# Minibinder mutations at the surface of a fungal EXPN protein

The target was a non-catalytic module family EXPN protein from Agaricomycetes.

Target sequence: MKLATFSAFVSSIAVVRAATSGQATWYQPNGGEGACGRAIQNGDLALALTTANYAGGENCGRRVKVQYNGKSIDAVVMDECPGCQTNGLDLTEGTFQRLSGLDAGVIQVTWTYE

Starting binder sequence: QVKKKSSLSEAEQRELILRLVEELIELVRQGNDKEEEEFVKRLKRLLKNEDLSRFYRRQIRRLVNILQTPAPKNKEYRFKMLESFVKALQ

In silico complex, binder last:
Amino acid sequence: MKLATFSAFVSSIAVVRAATSGQATWYQPNGGEGACGRAIQNGDLALALTTANYAGGENCGRRVKVQYNGKSIDAVVMDECPGCQTNGLDLTEGTFQRLSGLDAGVIQVTWTYE
Amino acid sequence: QVKKKSSLSEAEQRELILRLVEELIELVRQGNDKEEEEFVKRLKRLLKNEDLSRFYRRQIRRLVNILQTPAPKNKEYRFKMLESFVKALQ
């Protein structure tokens, strides 16, 4: 009786960081002062969080990885978006363009803090 | 001692923004691009002509953004954004 030896592949249990899913829109801050207290240019790699995720400024300056359709971009929390849907983001024009054409308007993303 | 310029109270500024959002909801319901453009100009004049706090100045700028992002072309998303905005101010 021949024993079949199966190599046990050690499945790497990926440490899954909880990714947040939400809708991303874009906007033109036009040098306006964001909720975090600094001016934001349209081409900056920056974003606005919902009021809940903005958390009174606790998350200002944090870096966020935003992922869409196999693409990703790192951006900085600089603003608050009261109109954003739950876990949504409002990306600067410059950030959004790294993920999709502006005419898409609204895209479904995942994002994590870094 | 220089007397400070008269300004709106915090409650008056919140009421102003809530009234602007109510007008904007009706305007978006009508869907007239020219009237939306004129409303943006009115909001920008308020930024120039009102002694608003940093917080309420930013709220007006957020309303401008709602009108000027591609998401507003989808009326459903515009209404959702405006509803969330009202809840955040309440």
């Amino acid at each position: 009786m021949k024993l079949a030896t199966f190599s046990a592949f050690v499945s790497s249990i990926a440490v899954v960081r909880a990714a947040t899913s939400g809708q991303a829109t874009w906007y033109q801050p036009n040098g306006g002062e964001g909720a975090c207290g600094r001016a934001i240019q349209n081409g900056d790699l920056a974003l606005a969080l919902t009021t809940a995720n903005y958390a009174g400024g606790e998350n200002c300056g944090r870096r966020v990885k935003v992922q869409y359709n196999g693409k990703s971009i790192d951006a900085v929390v600089m603003d608050e978006c009261p109109g954003c849907q739950t876990n949504g983001l409002d990306l600067t024009e410059g950030t959004f363009q790294r993920l999709s054409g502006l005419d898409a308007g609204v895209i479904q993303v995942t994002w994590t803090y870094e | 001692q220089v007397k400070k310029k008269s300004s709106l109270s915090e409650a008056e500024q919140r009421e102003l923004i809530l009234r602007l959002v109510e007008e904007l909801i009706e305007l978006v319901r009508q869907g007239n691009d020219k009237e939306e453009e004129e409303f943006v100009k009115r909001l920008k004049r308020l930024l120039k002509n009102e002694d608003l706090s940093r917080f309420y100045r930013r709220q007006i700028r957020r309303l401008v953004n709602i009108l000027q992002t591609p998401a507003p072309k989808n009326k459903e998303y515009r209404f959702k954004m405006l509803e969330s905005f009202v809840k955040a101010l309440q």

Every structure and every effect on binding described here was computed, and none was measured in an experiment.

## Helix 3 and the target's acidic and aromatic residues

The first mutant, R54→F, replaced a binder arginine on helix 3 that formed a salt bridge with target E33. Adding it was predicted to make binding much weaker than for the starting design, the initial incumbent. The mutant could not be placed reliably on the target. Phenylalanine cannot pair with a carboxylate, so the missing charge was a likely cause.

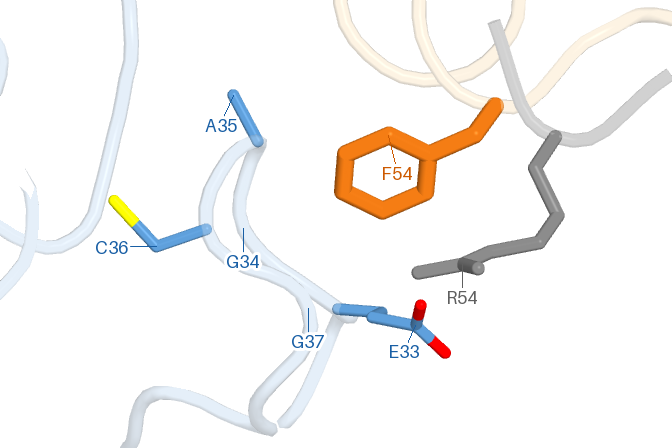
R54→F near target E33 and A35, with the old side chain in gray, the new one in orange and target residues in blue. In every panel, a dashed line is a polar contact in that particular model; the text counts only contacts that most of the models share.

R58→I, R62→H and F85→Y came together. Binder R58 had rested on target G34 and A35, while R62 had touched target Y27, C81 and P82 and formed salt bridges with D79 and D90. F85, on helix 4, had lain against target P82. The predicted change in binding was a large decrease. I58 kept only target A35, H62 kept only C81, and Y85 touched P82 and G83. Losing the salt bridges probably mattered, though the mutations were not separated.

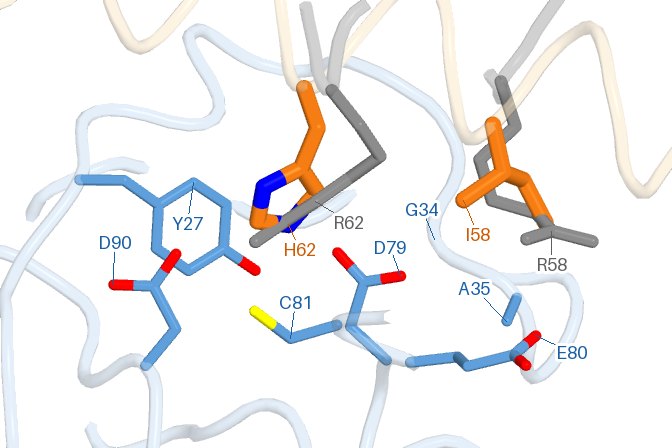
R62→H and R58→I among target Y27, G34, A35, D79 and D90.

R62→Q, Y77→R and F85→Y altered the same salt-bridging arginine and the same phenylalanine, along with a helix 4 tyrosine that had met target Q23 and V106. In the calculations, the combination appeared to compromise binding severely. No dependable complex emerged. Neutral glutamine was presumably a poor partner for the target's aspartates, but either other mutation could have contributed.

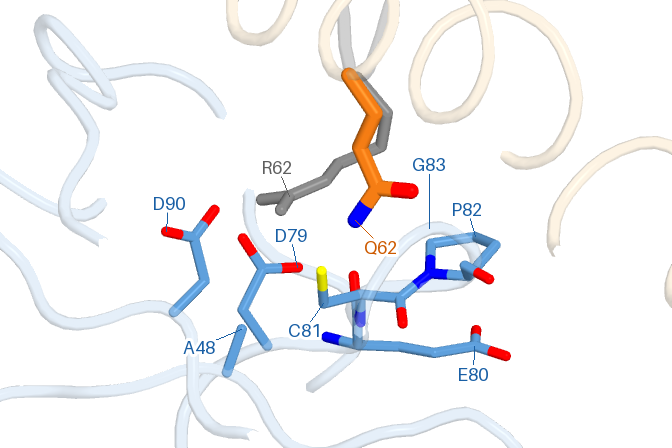
R62→Q laid onto the incumbent's pose, near target D79, C81, P82 and D90.

T69→S removed a methyl group from a helix 3 residue that had leaned on target W26. On this prediction, binding would be much weaker. S69 hydrogen-bonded to the backbone of W26, but the binder shifted, parting its R62 from target D79 and its N65 from target Y27. The methyl may have helped seat the helix.

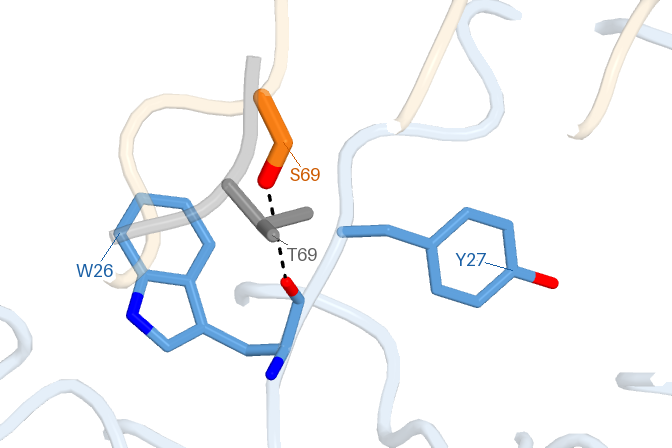
T69→S beside target W26 and Y27.

The next mutant combined R61→N, R62→H and T69→S. Binder R61 had only grazed target G32, whereas R62 had held the aspartates and T69 had met target W26. Adding all three was expected to weaken binding. N61 made no lasting contact, H62 touched target P82 and hydrogen-bonded to the E80 backbone, and S69 scarcely reached W26. Binder A71 gained target G105, while Y77 lost target Q23. The contacts did not explain why this cost less than T69→S alone.

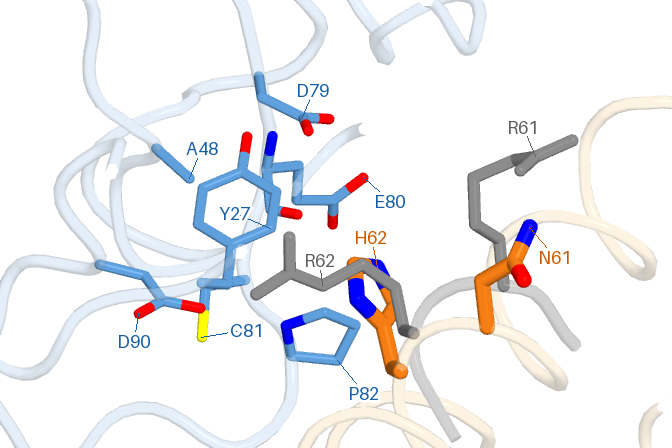
R62→H and R61→N near target Y27, D79, E80, P82 and D90.

R62→T, N65→A and A71→E changed the aspartates' partner, a helix 3 asparagine lying on target Y27, and a loop alanine touching target T25. The computed effect was a large drop in binding. The binder's placement became uncertain. Shortening two interface side chains plausibly removed too much contact, although the new glutamate's role remained unknown.

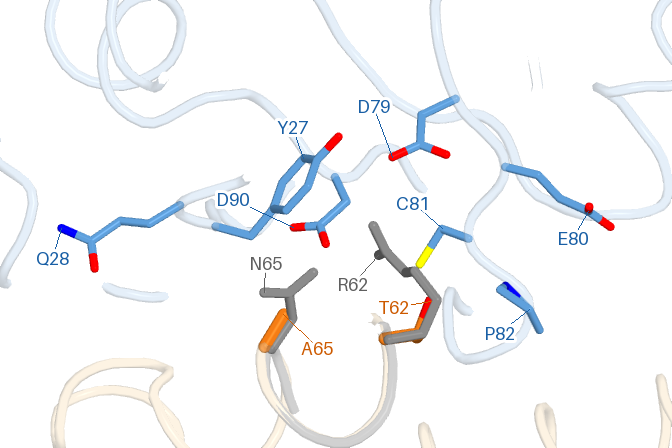
R62→T and N65→A laid onto the incumbent's pose, near target Y27, Q28, D79 and D90.

R58→G removed the binder side chain that had covered target G34 and A35. As modelled, it appeared to impair binding badly. No trustworthy pose was found. Glycine left nothing to cover that surface and may also have loosened helix 3.

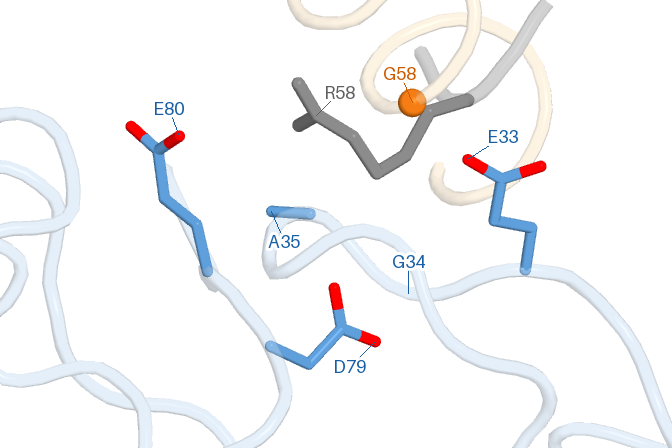
R58→G beside target E33, G34, A35 and D79.

R58→Q put a shorter, neutral side chain over the same two target residues. This was predicted to leave binding far weaker. Q58 only brushed target G32, E33, G34 and D79. Since glutamine suits a helix, the result pointed to arginine's reach, and perhaps its charge near the target's acids, more than to helix stability.

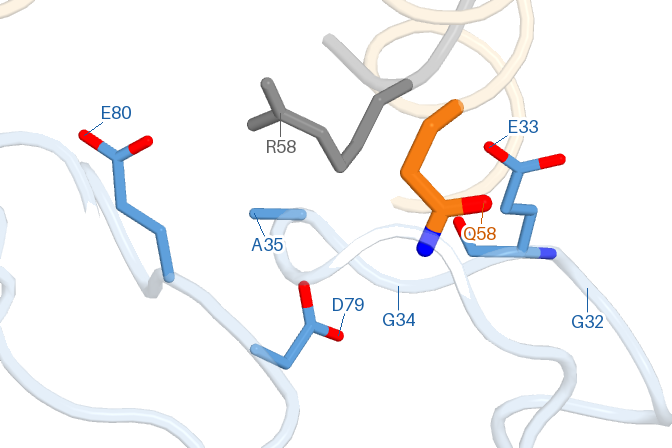
R58→Q near target G32, E33, G34, A35 and D79.

N65→I exchanged the binder amide against target Y27 for a branched hydrocarbon. Adding it was expected to make binding much weaker. With no reliable complex, contacts could not supply a reason. Isoleucine's shape or lack of polar groups may have suited the site poorly.

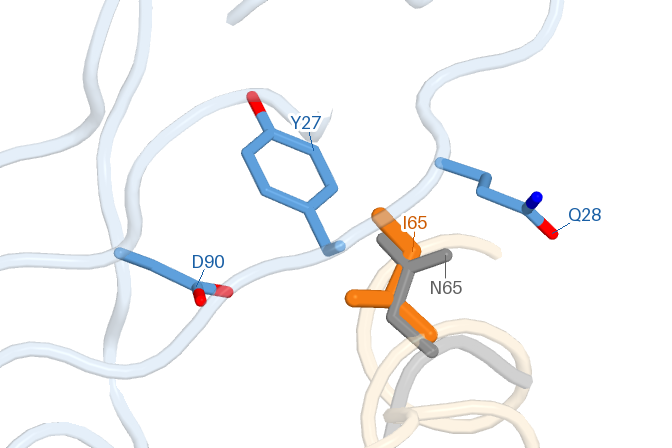
N65→I laid onto the incumbent's pose, beside target Y27, Q28 and D90.

## The target loops around P82 and A35

A88→K lengthened a small helix 4 residue that had sat against target P82. The predicted change in binding was a steep decrease. K88 still touched P82, but binder K80 and S84 both lost their hydrogen bonds to target Q85. The larger side chain may have nudged helix 4 out of position.

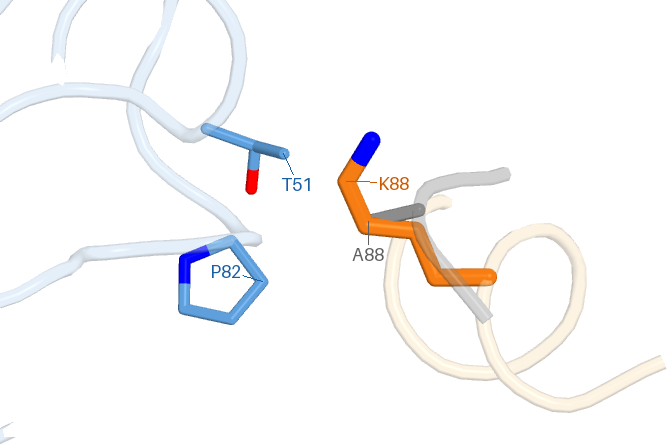
A88→K near target T51 and P82.

R58→E reversed the charge of the binder residue over target G34 and A35. In the calculations, it appeared to compromise binding heavily. The mutant found no convincing position. Repulsion from nearby target E33 and D79 was plausible, but neutral replacements had also fared badly, so loss of the long, positive side chain was the simpler explanation.

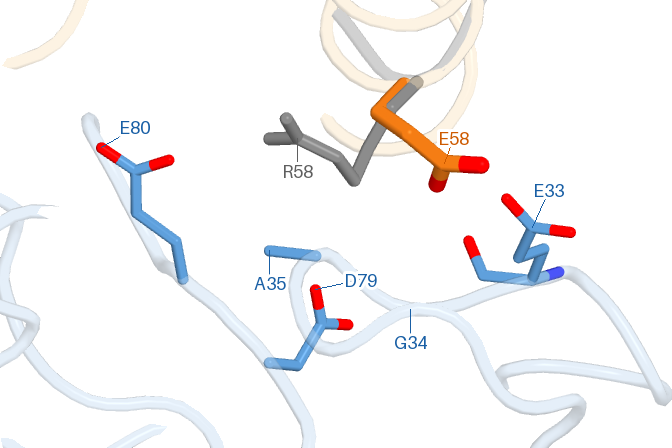
R58→E laid onto the incumbent's pose, near target E33, G34, A35 and D79.

## The binder loop and its flanking helices

N74→P changed a residue in the loop between helices 3 and 4 that had made no consistent target contact. On this prediction, binding would be stronger, and the mutant became the incumbent. P74 itself only skimmed target V106. Elsewhere, binder R61 gained a hydrogen bond to the target E33 backbone, A71 met target W26, and K73 settled against target T25. Proline restricts the backbone and may have favored a loop shape that positioned these residues better.

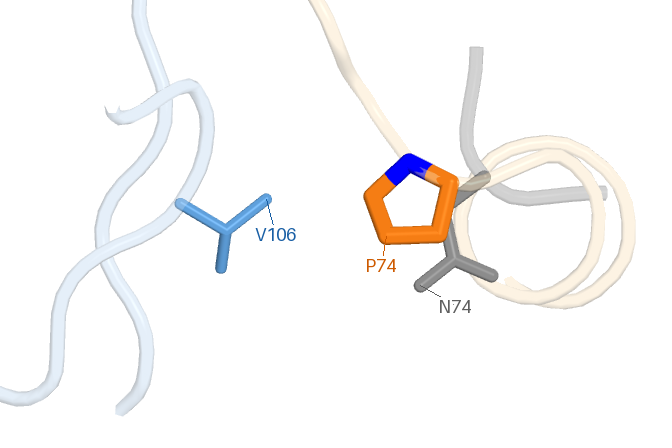
N74→P beside target V106.

With P74 carried forward, R62→H was tried alone. In this incumbent, the arginine touched target Y27 and C81 and paired with D79 and D90. Adding the mutation was predicted to weaken binding. H62 met target P82 and hydrogen-bonded to the E80 backbone, but the salt bridges disappeared, as did binder R61's bond to target E33. Histidine, shorter and mostly uncharged, seemed unable to serve the aspartates.

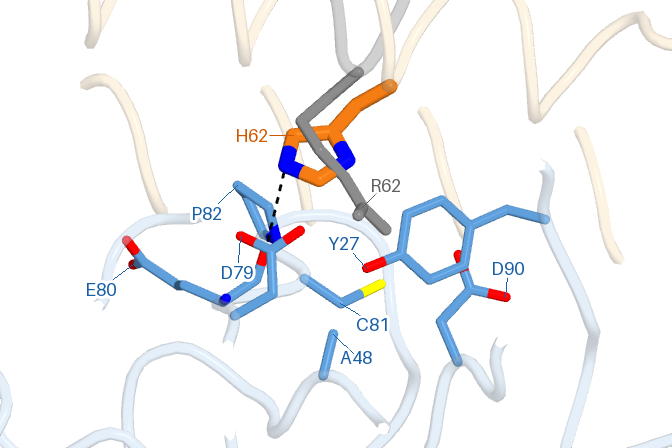
R62→H among target Y27, D79, E80, C81, P82 and D90.

S84→H enlarged a helix 4 serine that had touched target G83 and hydrogen-bonded to Q85. The computed change in binding was a decrease. H84 kept both interactions, added packing against Q85, and hydrogen-bonded to the target C84 backbone. These richer contacts did not explain the outcome, though fitting a ring there may have carried a cost.

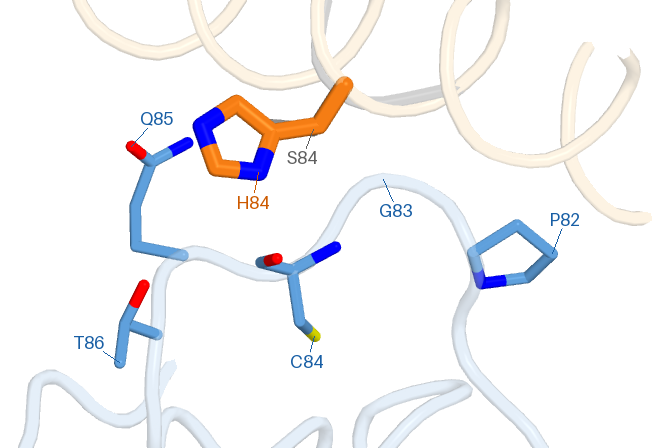
S84→H beside target G83, C84 and Q85.

R54→Q, K73→Q and F85→L were made together. Binder R54 had paired with target E33, and F85 had covered target P82. K73 had lain against target T25, hydrogen-bonding to it and to the W26 backbone. As modelled, the set appeared to damage binding greatly. Q54 hardly reached E33, Q73 lost the T25 hydrogen bond, and L85 stayed on P82. Binder R62 gained a bond to the target E80 backbone, while A88 left target P82. The missing salt bridge was a likely contributor, given R54→F, but was not isolated here.

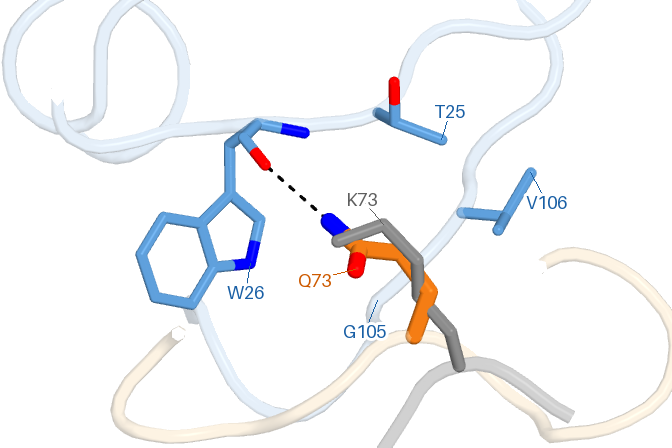
K73→Q near target T25, W26, G105 and V106.

R58→Q, R62→A and K73→A neutralized binder residues that had engaged, respectively, target G34 and A35, the aspartate pair, and T25 and W26. The prediction was for far weaker binding. No credible pose remained. Earlier single mutations at 58 and 62 suggested that losing these arginines could suffice, leaving the effect of K73→A unresolved.

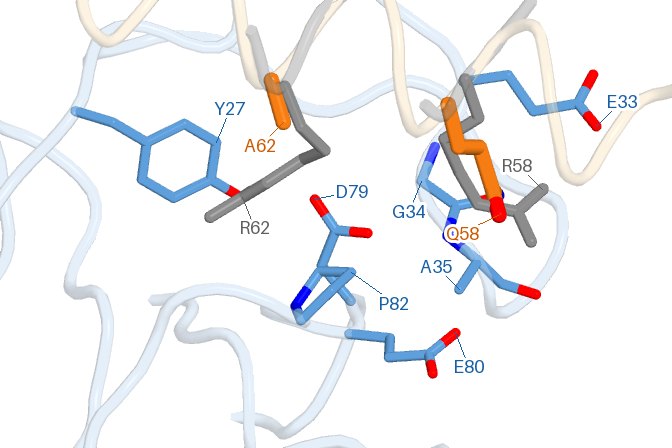
R58→Q and R62→A laid onto the incumbent's pose, near target Y27, G34, A35 and D79.

P70→R, K80→D and F85→M spanned the loop and helix 4. Binder P70 had touched target W26, K80 had met target Q85 through packing and its own backbone hydrogen bond, and F85 had rested on target P82. Adding them was predicted to make binding tighter, and this mutant became the incumbent. R70 had no stable target contact, D80 kept the backbone bond, and M85 remained on P82. Binder R62 gained a hydrogen bond to the target E80 backbone, and N65 now touched target Q28 and bonded to its backbone. Binder A71, K73 and Y77 lost packing against target W26, T25 and Q85, respectively. Better seating of helix 3 may have outweighed those losses, but no single mutation could be credited.

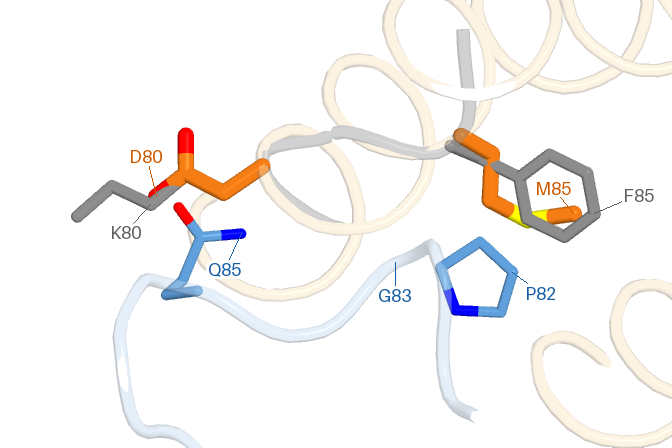
K80→D and F85→M beside target P82, G83 and Q85.

On that background came R58→H, T69→S and Y77→M. Binder R58 had covered target G34 and A35, T69 had touched target W26 and Q28, and Y77 had spanned target Q23, T25 and V106. In the calculations, the trio appeared to compromise binding severely. The complex was too uncertain to interpret. Positions 58 and 69 had already been sensitive on their own, so little could be inferred about Y77→M.

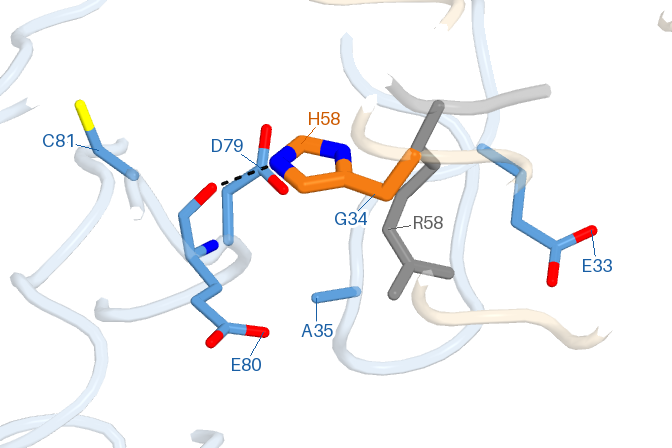
R58→H near target E33, G34, A35 and D79.

## The whole interface

The best design carried N74→P together with P70→R, K80→D and F85→M. Its interface was modelled with confidence, and its predicted binding was far better than that of the starting design.

Final binder sequence: QVKKKSSLSEAEQRELILRLVEELIELVRQGNDKEEEEFVKRLKRLLKNEDLSRFYRRQIRRLVNILQTRAPKPKEYRFDMLESMVKALQ

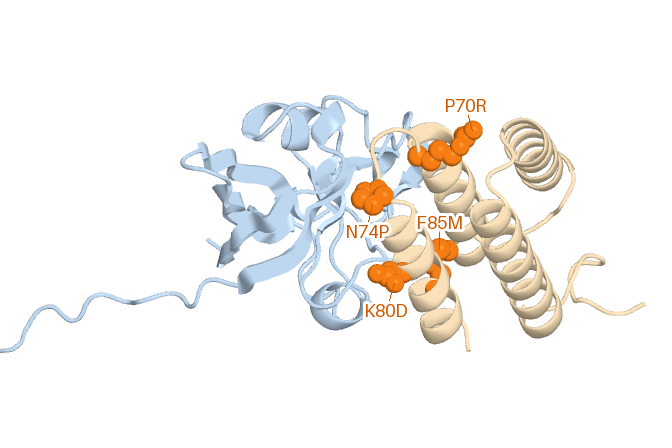
The final complex, with the target in pale blue, the binder in pale orange and the side chains that differ from the start as orange spheres.

Above all, the predictions favored long, positive side chains on helix 3: R54 paired with target E33, R58 across target G34 and A35, and R62 bridging to target D79 and D90. They also favored a small amide at binder 65 against target Y27 and Q28, and threonine over serine at 69 against target W26. Single mutations supported each of these five positions.

In the binder loop, the predictions favored proline at 74, probably for its effect on shape. Binder K73 bonded to target T25 and W26, and Y77 covered target Q23, T25 and V106, though neither was mutated alone. On helix 4, small residues were preferred at 84 and 88, beside the target stretch from P82 to Q85. Either phenylalanine or methionine at binder 85 could cover P82, and position 80 kept its backbone bond as lysine or aspartate.

The changes to avoid, on these predictions, were shortening or neutralizing the arginines at 54, 58 and 62, placing isoleucine at 65 or serine at 69, and adding bulk at 84 or 88, even where it offered extra contacts.